# Substitutions in a minibinder against a Crp/Fnr family regulator

The target is a Crp/Fnr family transcriptional regulator from Candidatus Binatus sp.

Target sequence: MKSFQGSEGRMRLTNALISQPLIRDKDLAAAVEPYLKLDEIFSGTNLIKQGASDTDLFLILSGGFSVAINGNVVALKKAGEHVGEMAVVDPFAPRSASVTATSDSVVARITEHDFSALADRYPRLWRRIALELASRLRDGNSAVREKPGQAACG

Starting binder: MSLEELKKEFAEELYEMIERARDELQKAELSPEQEAYMNKILRAFFKIYKRFAESEEEIKEMRELILEIIKDQKSESAEELREDLYILR

The predicted pose of the binder on its target:
Amino acid sequence: MKSFQGSEGRMRLTNALISQPLIRDKDLAAAVEPYLKLDEIFSGTNLIKQGASDTDLFLILSGGFSVAINGNVVALKKAGEHVGEMAVVDPFAPRSASVTATSDSVVARITEHDFSALADRYPRLWRRIALELASRLRDGNSAVREKPGQAACG
Amino acid sequence: MSLEELKKEFAEELYEMIERARDELQKAELSPEQEAYMNKILRAFFKIYKRFAESEEEIKEMRELILEIIKDQKSESAEELREDLYILR
């Protein structure tokens, strides 16, 4: 958290946002930043609970998270990735999975309302969410074929 | 590039990526939880695709592709997705 505070921290936040595939460019980082709330999430903390009705989107700035459905981990997420995007796409649906910190982490939180308004002004946000979802289908398929105890190196 | 050209390019790109994923998803041995996760992703993807599709025919083609991807799935998540593809706005 301290690494993102103050004037140097603001620059680190901007650079972290630009390195996020969802944000990528400086203009979009500047447009998004005023709506972000930074949170420290300690290892083991449940950031998103399956079945809940909250709809915030989280950008992972540092650390990592597991994604679980009915207690079974189906994906791992790390800095540079995001979680909670399906509730932004369909805010009437309950949270589809639980997201739990696997290490001490920092996230940037944005409400569904603010994200949707930004994405209406910057349509490349919607495109990038779709592209990331499609990429996860391919990557998740590859990770799914690797059984526990056969984790790929790298 | 006009908005229409951009939306067309996006829609074509998105369709191609799901079409490529078809063979991989149909060959994968997924646990019920992994299947549910992938089906939730397909649902979200379809909803975003509808924002970029310019015609009902494009929407129908993506729906048919997703239905083909999950045609052999027997889980509750597959049944939910099949229904949702016709009622999502």
């Amino acid at each position: 958290m301290k690494s993102f505070q103050g004037s140097e921290g603001r620059m680190r936040l901007t650079n972290a946002l630009i390195s996020q595939p969802l944000i990528r460019d400086k203009d979009l980082a500047a447009a998004v930043e005023p709506y972000l709330k930074l949170d420290e999430i300690f290892s083991g903390t449940n950031l998103i609970k399956q079945g809940a009705s909250d709809t915030d989107l989280f950008l992972i700035l540092s650390g990592g998270f597991s994604v679980a459905i009915n207690g079974n981990v189906v994906a791992l997420k790390k800095a540079g990735e995001h979680v909670g995007e399906m509730a932004v796409v369909d805010p009437f649906a309950p949270r589809s999975a639980s997201v739990t910190a696997t290490s001490d982490s920092v996230v940037a939180r944005i409400t569904e309302h603010d994200f949707s308004a930004l994405a209406d002004r910057y349509p490349r946000l919607w495109r990038r969410i779709a592209l990331e979802l499609a990429s996860r289908l391919r990557d998740g398929n590859s990770a799914v074929r690797e059984k526990p105890g056969q984790a790929a190196c790298g | 590039m006009s908005l229409e050209e951009l939306k067309k390019e996006f829609a074509e790109e998105l369709y191609e990526m799901i079409e490529r994923a078809r063979d991989e998803l149909q060959k994968a041995e997924l646990s019920p939880e992994q299947e549910a996760y992938m089906n939730k992703i397909l649902r979200a993807f379809f909803k975003i695709y509808k924002r970029f599709a310019e015609s009902e025919e494009e929407i129908k083609e993506m729906r048919e592709l997703i239905l083909e991807i999950i045609k052999d799935q027997k889980s509750e998540s597959a049944e939910e997705l099949r229904e949702d593809l016709y009622i999502l706005r």

All structures and binding outcomes described here are computed predictions, not measurements.

## Step 1: L30V and A44P

Introducing L30V and A44P into the starting binder is predicted to be harmless but brings no gain, so neither is kept. Shortening the binder's loop residue L30 removes its contact with target V144. In binder helix 2, P44 still touches target V89 and exchanges M86 for L133. Proline often strains a helix, but its compact, nonpolar ring may suit this site.

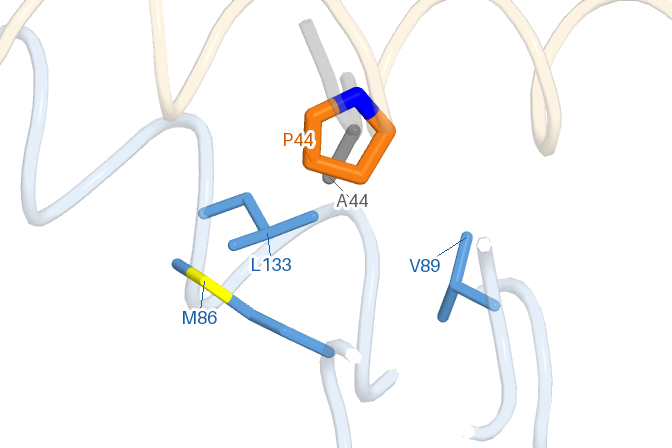
A44P beside target M86, V89 and L133, with the old side chain in gray, the new one in orange and target residues in blue. Dashes in these pictures mark polar contacts in a single prediction; the text counts only contacts that most of the models share.

## Step 2: E13D and L25F

With E13D and L25F, the binder ranks about the same, and the starting design stays. Both substitutions lie in helix 1 and preserve an interaction: the shorter aspartate still forms a salt bridge with target R127, and phenylalanine rests on target L137 as leucine does. Conserved chemistry probably explains the tolerance.

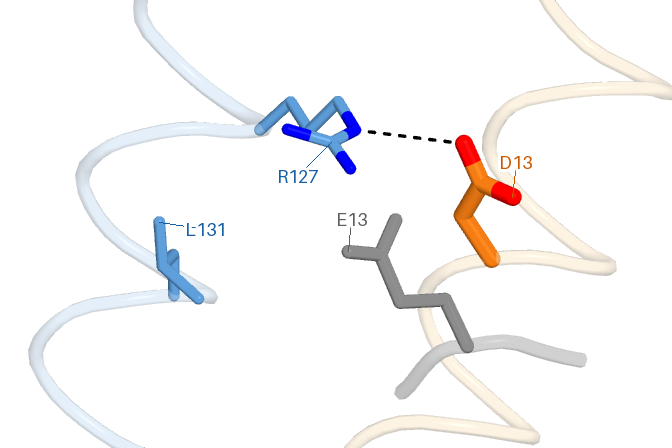
E13D with target R127 and L131.

## Step 3: R20E, E24V and K71A

R20E, E24V and K71A are expected to leave affinity about unchanged and are not adopted. Binder position 20 only grazes target R138 with either charge, and loop position 71 has no lasting target contact. At binder position 24, a backbone hydrogen bond to target N141 gives way to packing against the same residue, possibly an even trade.

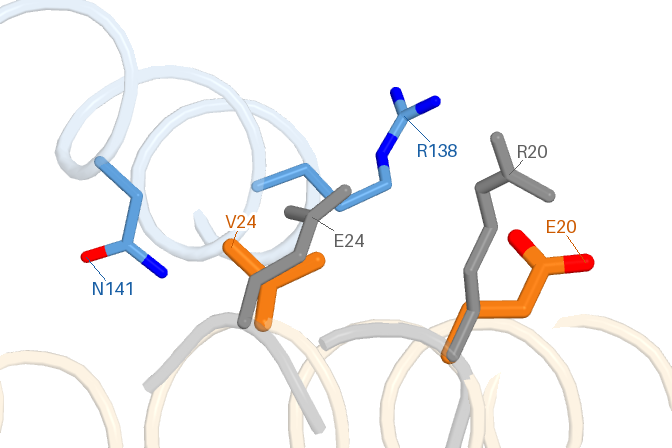
E24V and R20E with target R138 and N141.

## Step 4: E13L and L30R

The pair E13L and L30R is predicted to be harmful and is discarded. Leucine cannot maintain the salt bridge to target R127, while the new loop arginine only brushes target N141 and V144. Step 1 tolerates losing the contact at binder position 30, so the missing negative charge at 13 is the likelier cause.

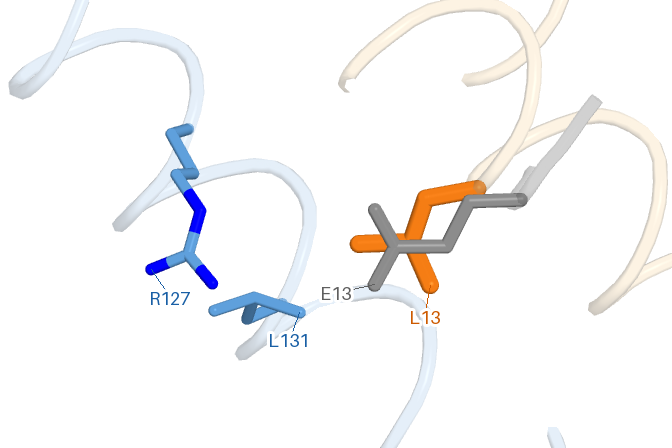
E13L with target R127 and L131.

## Step 5: L14K and L42R

L14K and L42R are expected to reduce affinity sharply, so both leucines stay. Binder L14, in helix 1, lies against target A130, and binder L42, in helix 2, against target L137. The variant cannot be placed reliably on the target, leaving its contacts unknown. A plausible reason is the cost of burying charges against nonpolar side chains.

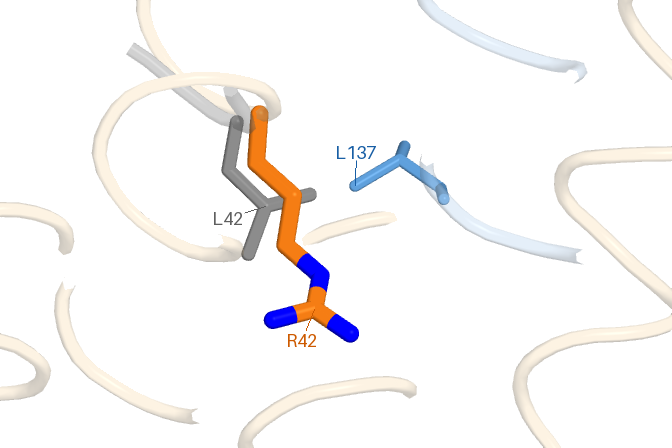
L42R with target L137.

## Step 6: A28L, E33R and I48R

A binder carrying A28L, E33R and I48R ranks far worse and is set aside. Before substitution, binder A28 skims target N141, binder E33 touches target I69 and hydrogen-bonds to N72, and binder I48 nestles among target V89, W126, I129 and A130. Afterward, no dependable binding arrangement emerges. Arginine in that hydrophobic pocket is the leading suspect, although the other substitutions may contribute.

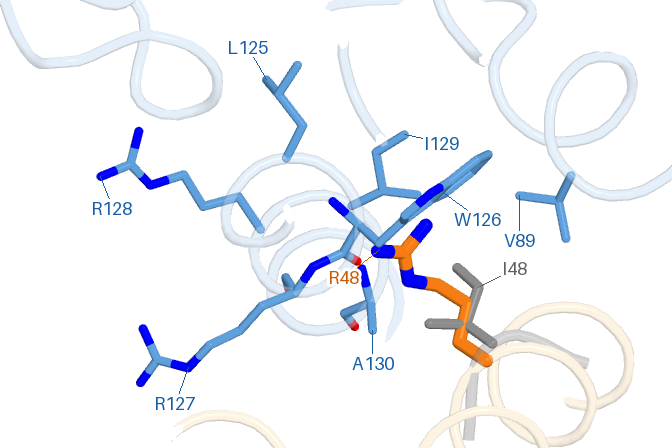
I48R, with the variant overlaid on the earlier design's pose, among target residues including V89, W126, I129 and A130.

## Step 7: I48F and R51F

Together, I48F and R51F in helix 2 are expected to hurt, and neither is retained. Binder F48 keeps target V89, W126 and A130 but loses I129. Binder R51 lies against target W126, whereas F51 makes only a glancing contact with target D120. Poorer shape matching at either position could be responsible, despite the added hydrophobicity.

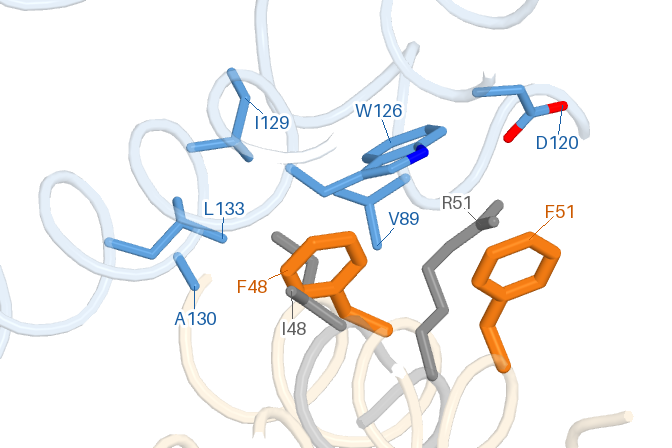
I48F and R51F amid target residues including V89, D120, W126 and I129.

## Step 8: R20E, Q26R and K47L

The combination of R20E, Q26R and K47L is predicted to be helpful, and the variant becomes the best design so far. Binder E20 and R26 make no persistent target contact. In helix 2, L47 keeps the lysine's packing against target V89 and D90 but gives up its salt bridge to D90. Leucine favors helices and may suit the neighboring valine better, though its contribution cannot be separated from those of the other two.

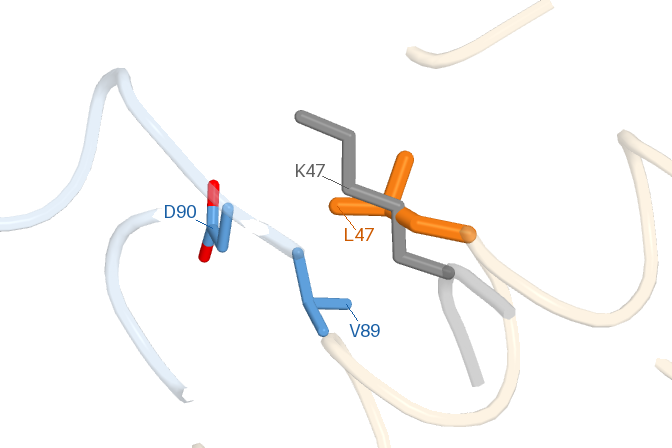
K47L with target V89 and D90.

## Step 9: M38I and A44F

Adding M38I and A44F to this new design is predicted to be very harmful, and both are dropped. Binder I38 meets target L137 more fully than the methionine does. Binder F44 reaches beyond target V89 to W126, I129 and L133, while binder Y37 loses target I69. More contact need not mean a better fit: the large ring may crowd a space suited to alanine, or β-branched isoleucine may unsettle helix 2.

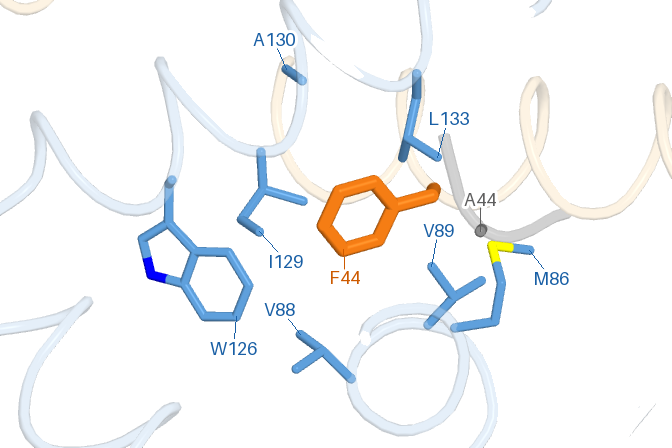
A44F among target residues including V89, W126, I129 and L133.

## Step 10: F10Q, M38T and A44G

F10Q, M38T and A44G are expected to reduce affinity and are not carried forward. In helix 1, binder F10 covers target P123 and R127, whereas glutamine scarcely reaches R127. Binder T38 contacts target L137, but binder G44 retains little of alanine's contact with target V89. Lost nonpolar packing and the weaker helix preferences of glycine and threonine could all contribute.

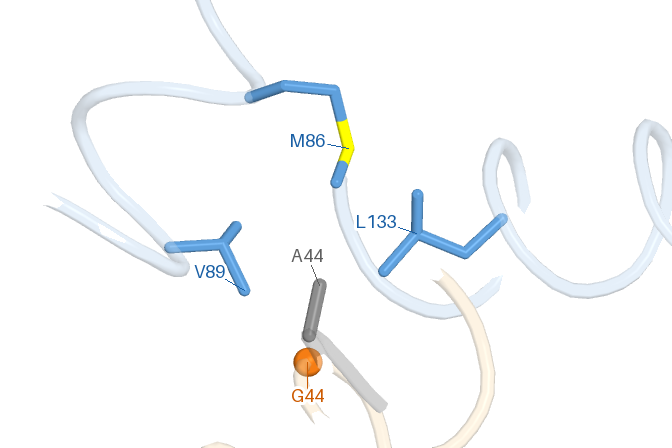
A44G with target M86, V89 and L133.

## Step 11: L25P and Q34M

The variant with L25P and Q34M ranks about level with the best design so far and does not replace it. Binder position 25 loses its faint contacts with target L137 and N141, and binder position 34 comes away from target V144. These contacts appear to contribute little.

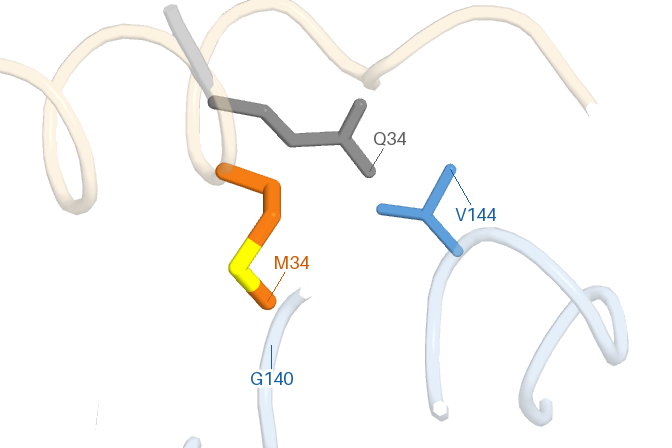
Q34M with target G140 and V144.

## Step 12: M17L and D72E

M17L and D72E are expected to enhance affinity, and both are kept. In helix 1, binder M17 leans on target L131, while L17 leans on target A134. Binder A21 also gains contact with target R138. Loop position 72 has no stable target contact with either acid, so better seating of helix 1 is a reasonable inference, although M17L is not tested alone.

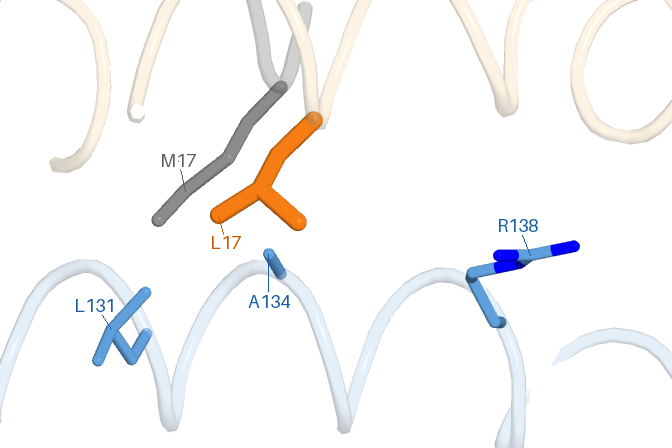
M17L with target L131, A134 and R138.

## Step 13: F10L and M38V

With F10L and M38V, the binder ranks worse than the best design so far, which stands. Binder L10 holds target R127 but loses P123, and binder V38 hardly reaches target L137, against which M38 now packs. Both replacements are hydrophobic but smaller, suggesting that reach matters at one or both sites.

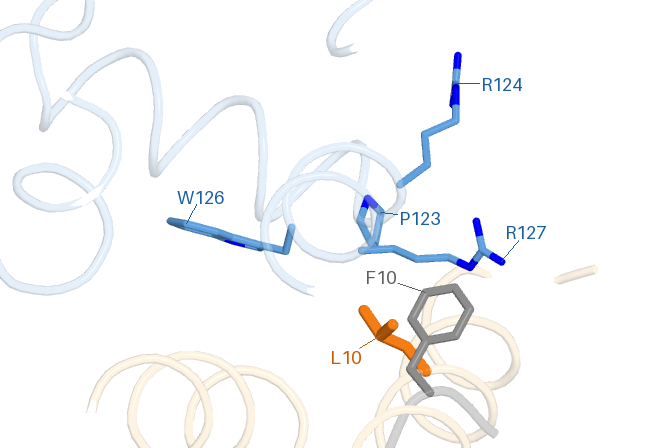
F10L with target P123, R124, W126 and R127.

## Step 14: E24V, E29N and E58D

The substitutions E24V, E29N and E58D are expected to hurt greatly and are rejected. Binder E24 by now forms a salt bridge with target R138, which valine cannot make. The binder shifts, and its L14, A21 and L25 lose target A130, R138 and L137, respectively. Binder positions 29 and 58 have no regular target contact before or after. E24V is tolerated in step 3, where there is no such bridge to lose, so its cost may depend on the surrounding sequence.

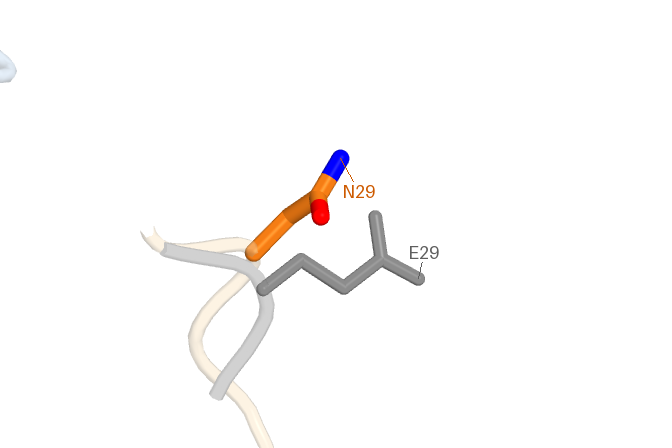
E29N, with the old binder overlaid on the new pose and no target residue near enough to draw.

## Step 15: K27N and Y37S

K27N and Y37S are predicted to be helpful, and both join the best design so far. Binder position 27, in helix 1, has no sustained target contact in either form. In helix 2, serine gives up the tyrosine's packing against target I69, V74 and M86. Binder K40 also loses target S96, while binder L3 gains target P123. These contacts do not readily explain the improvement.

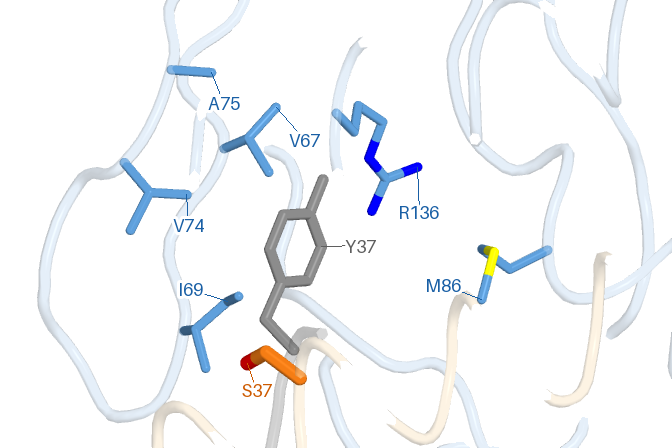
Y37S with target residues including I69, V74 and M86.

## The resulting design

The best design overall comes from step 15 and ranks far better than the start. It carries M17L, R20E, Q26R, K27N, Y37S, K47L and D72E, and its interface is predicted with confidence.

Final binder: MSLEELKKEFAEELYELIEEARDELRNAELSPEQEASMNKILRAFFLIYKRFAESEEEIKEMRELILEIIKEQKSESAEELREDLYILR

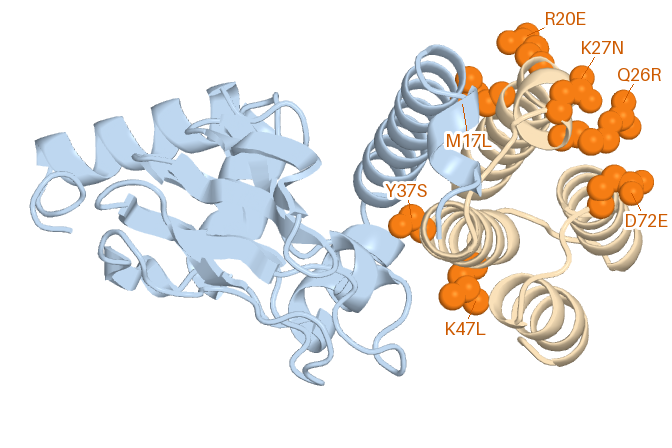
The whole final complex, with the target in pale blue, the binder in pale orange and side chains that differ from the start as orange spheres.

## What this target wants from a binder

The predictions favor a largely hydrophobic face, built from two binder helices, that covers the target's helical surface from P123 to L137 along with M86 and V89. On binder helix 1, they favor a large aromatic residue at 10, leucines at 14 and 17, and an acid at 13 to pair with target R127. Glutamate at binder position 24 appears worth keeping where it can reach target R138.

On binder helix 2, the favored set is a long nonpolar M38, aliphatic I41, L42, L47 and I48, a compact residue such as alanine at 44, and aromatic F45 and F52. Binder R43 and R51 add modelled salt bridges to target D90 and D120, respectively. A bulky residue at binder position 37 is unnecessary.

Because every step combines substitutions, and some of these positions are never varied, individual preferences remain inferences. With that caution, the predictions argue against positive charges at binder positions 14, 42 and 48, phenylalanine at 44, 48 or 51, glycine at 44, shorter side chains at 10 and 38, and loss of the acid at 13.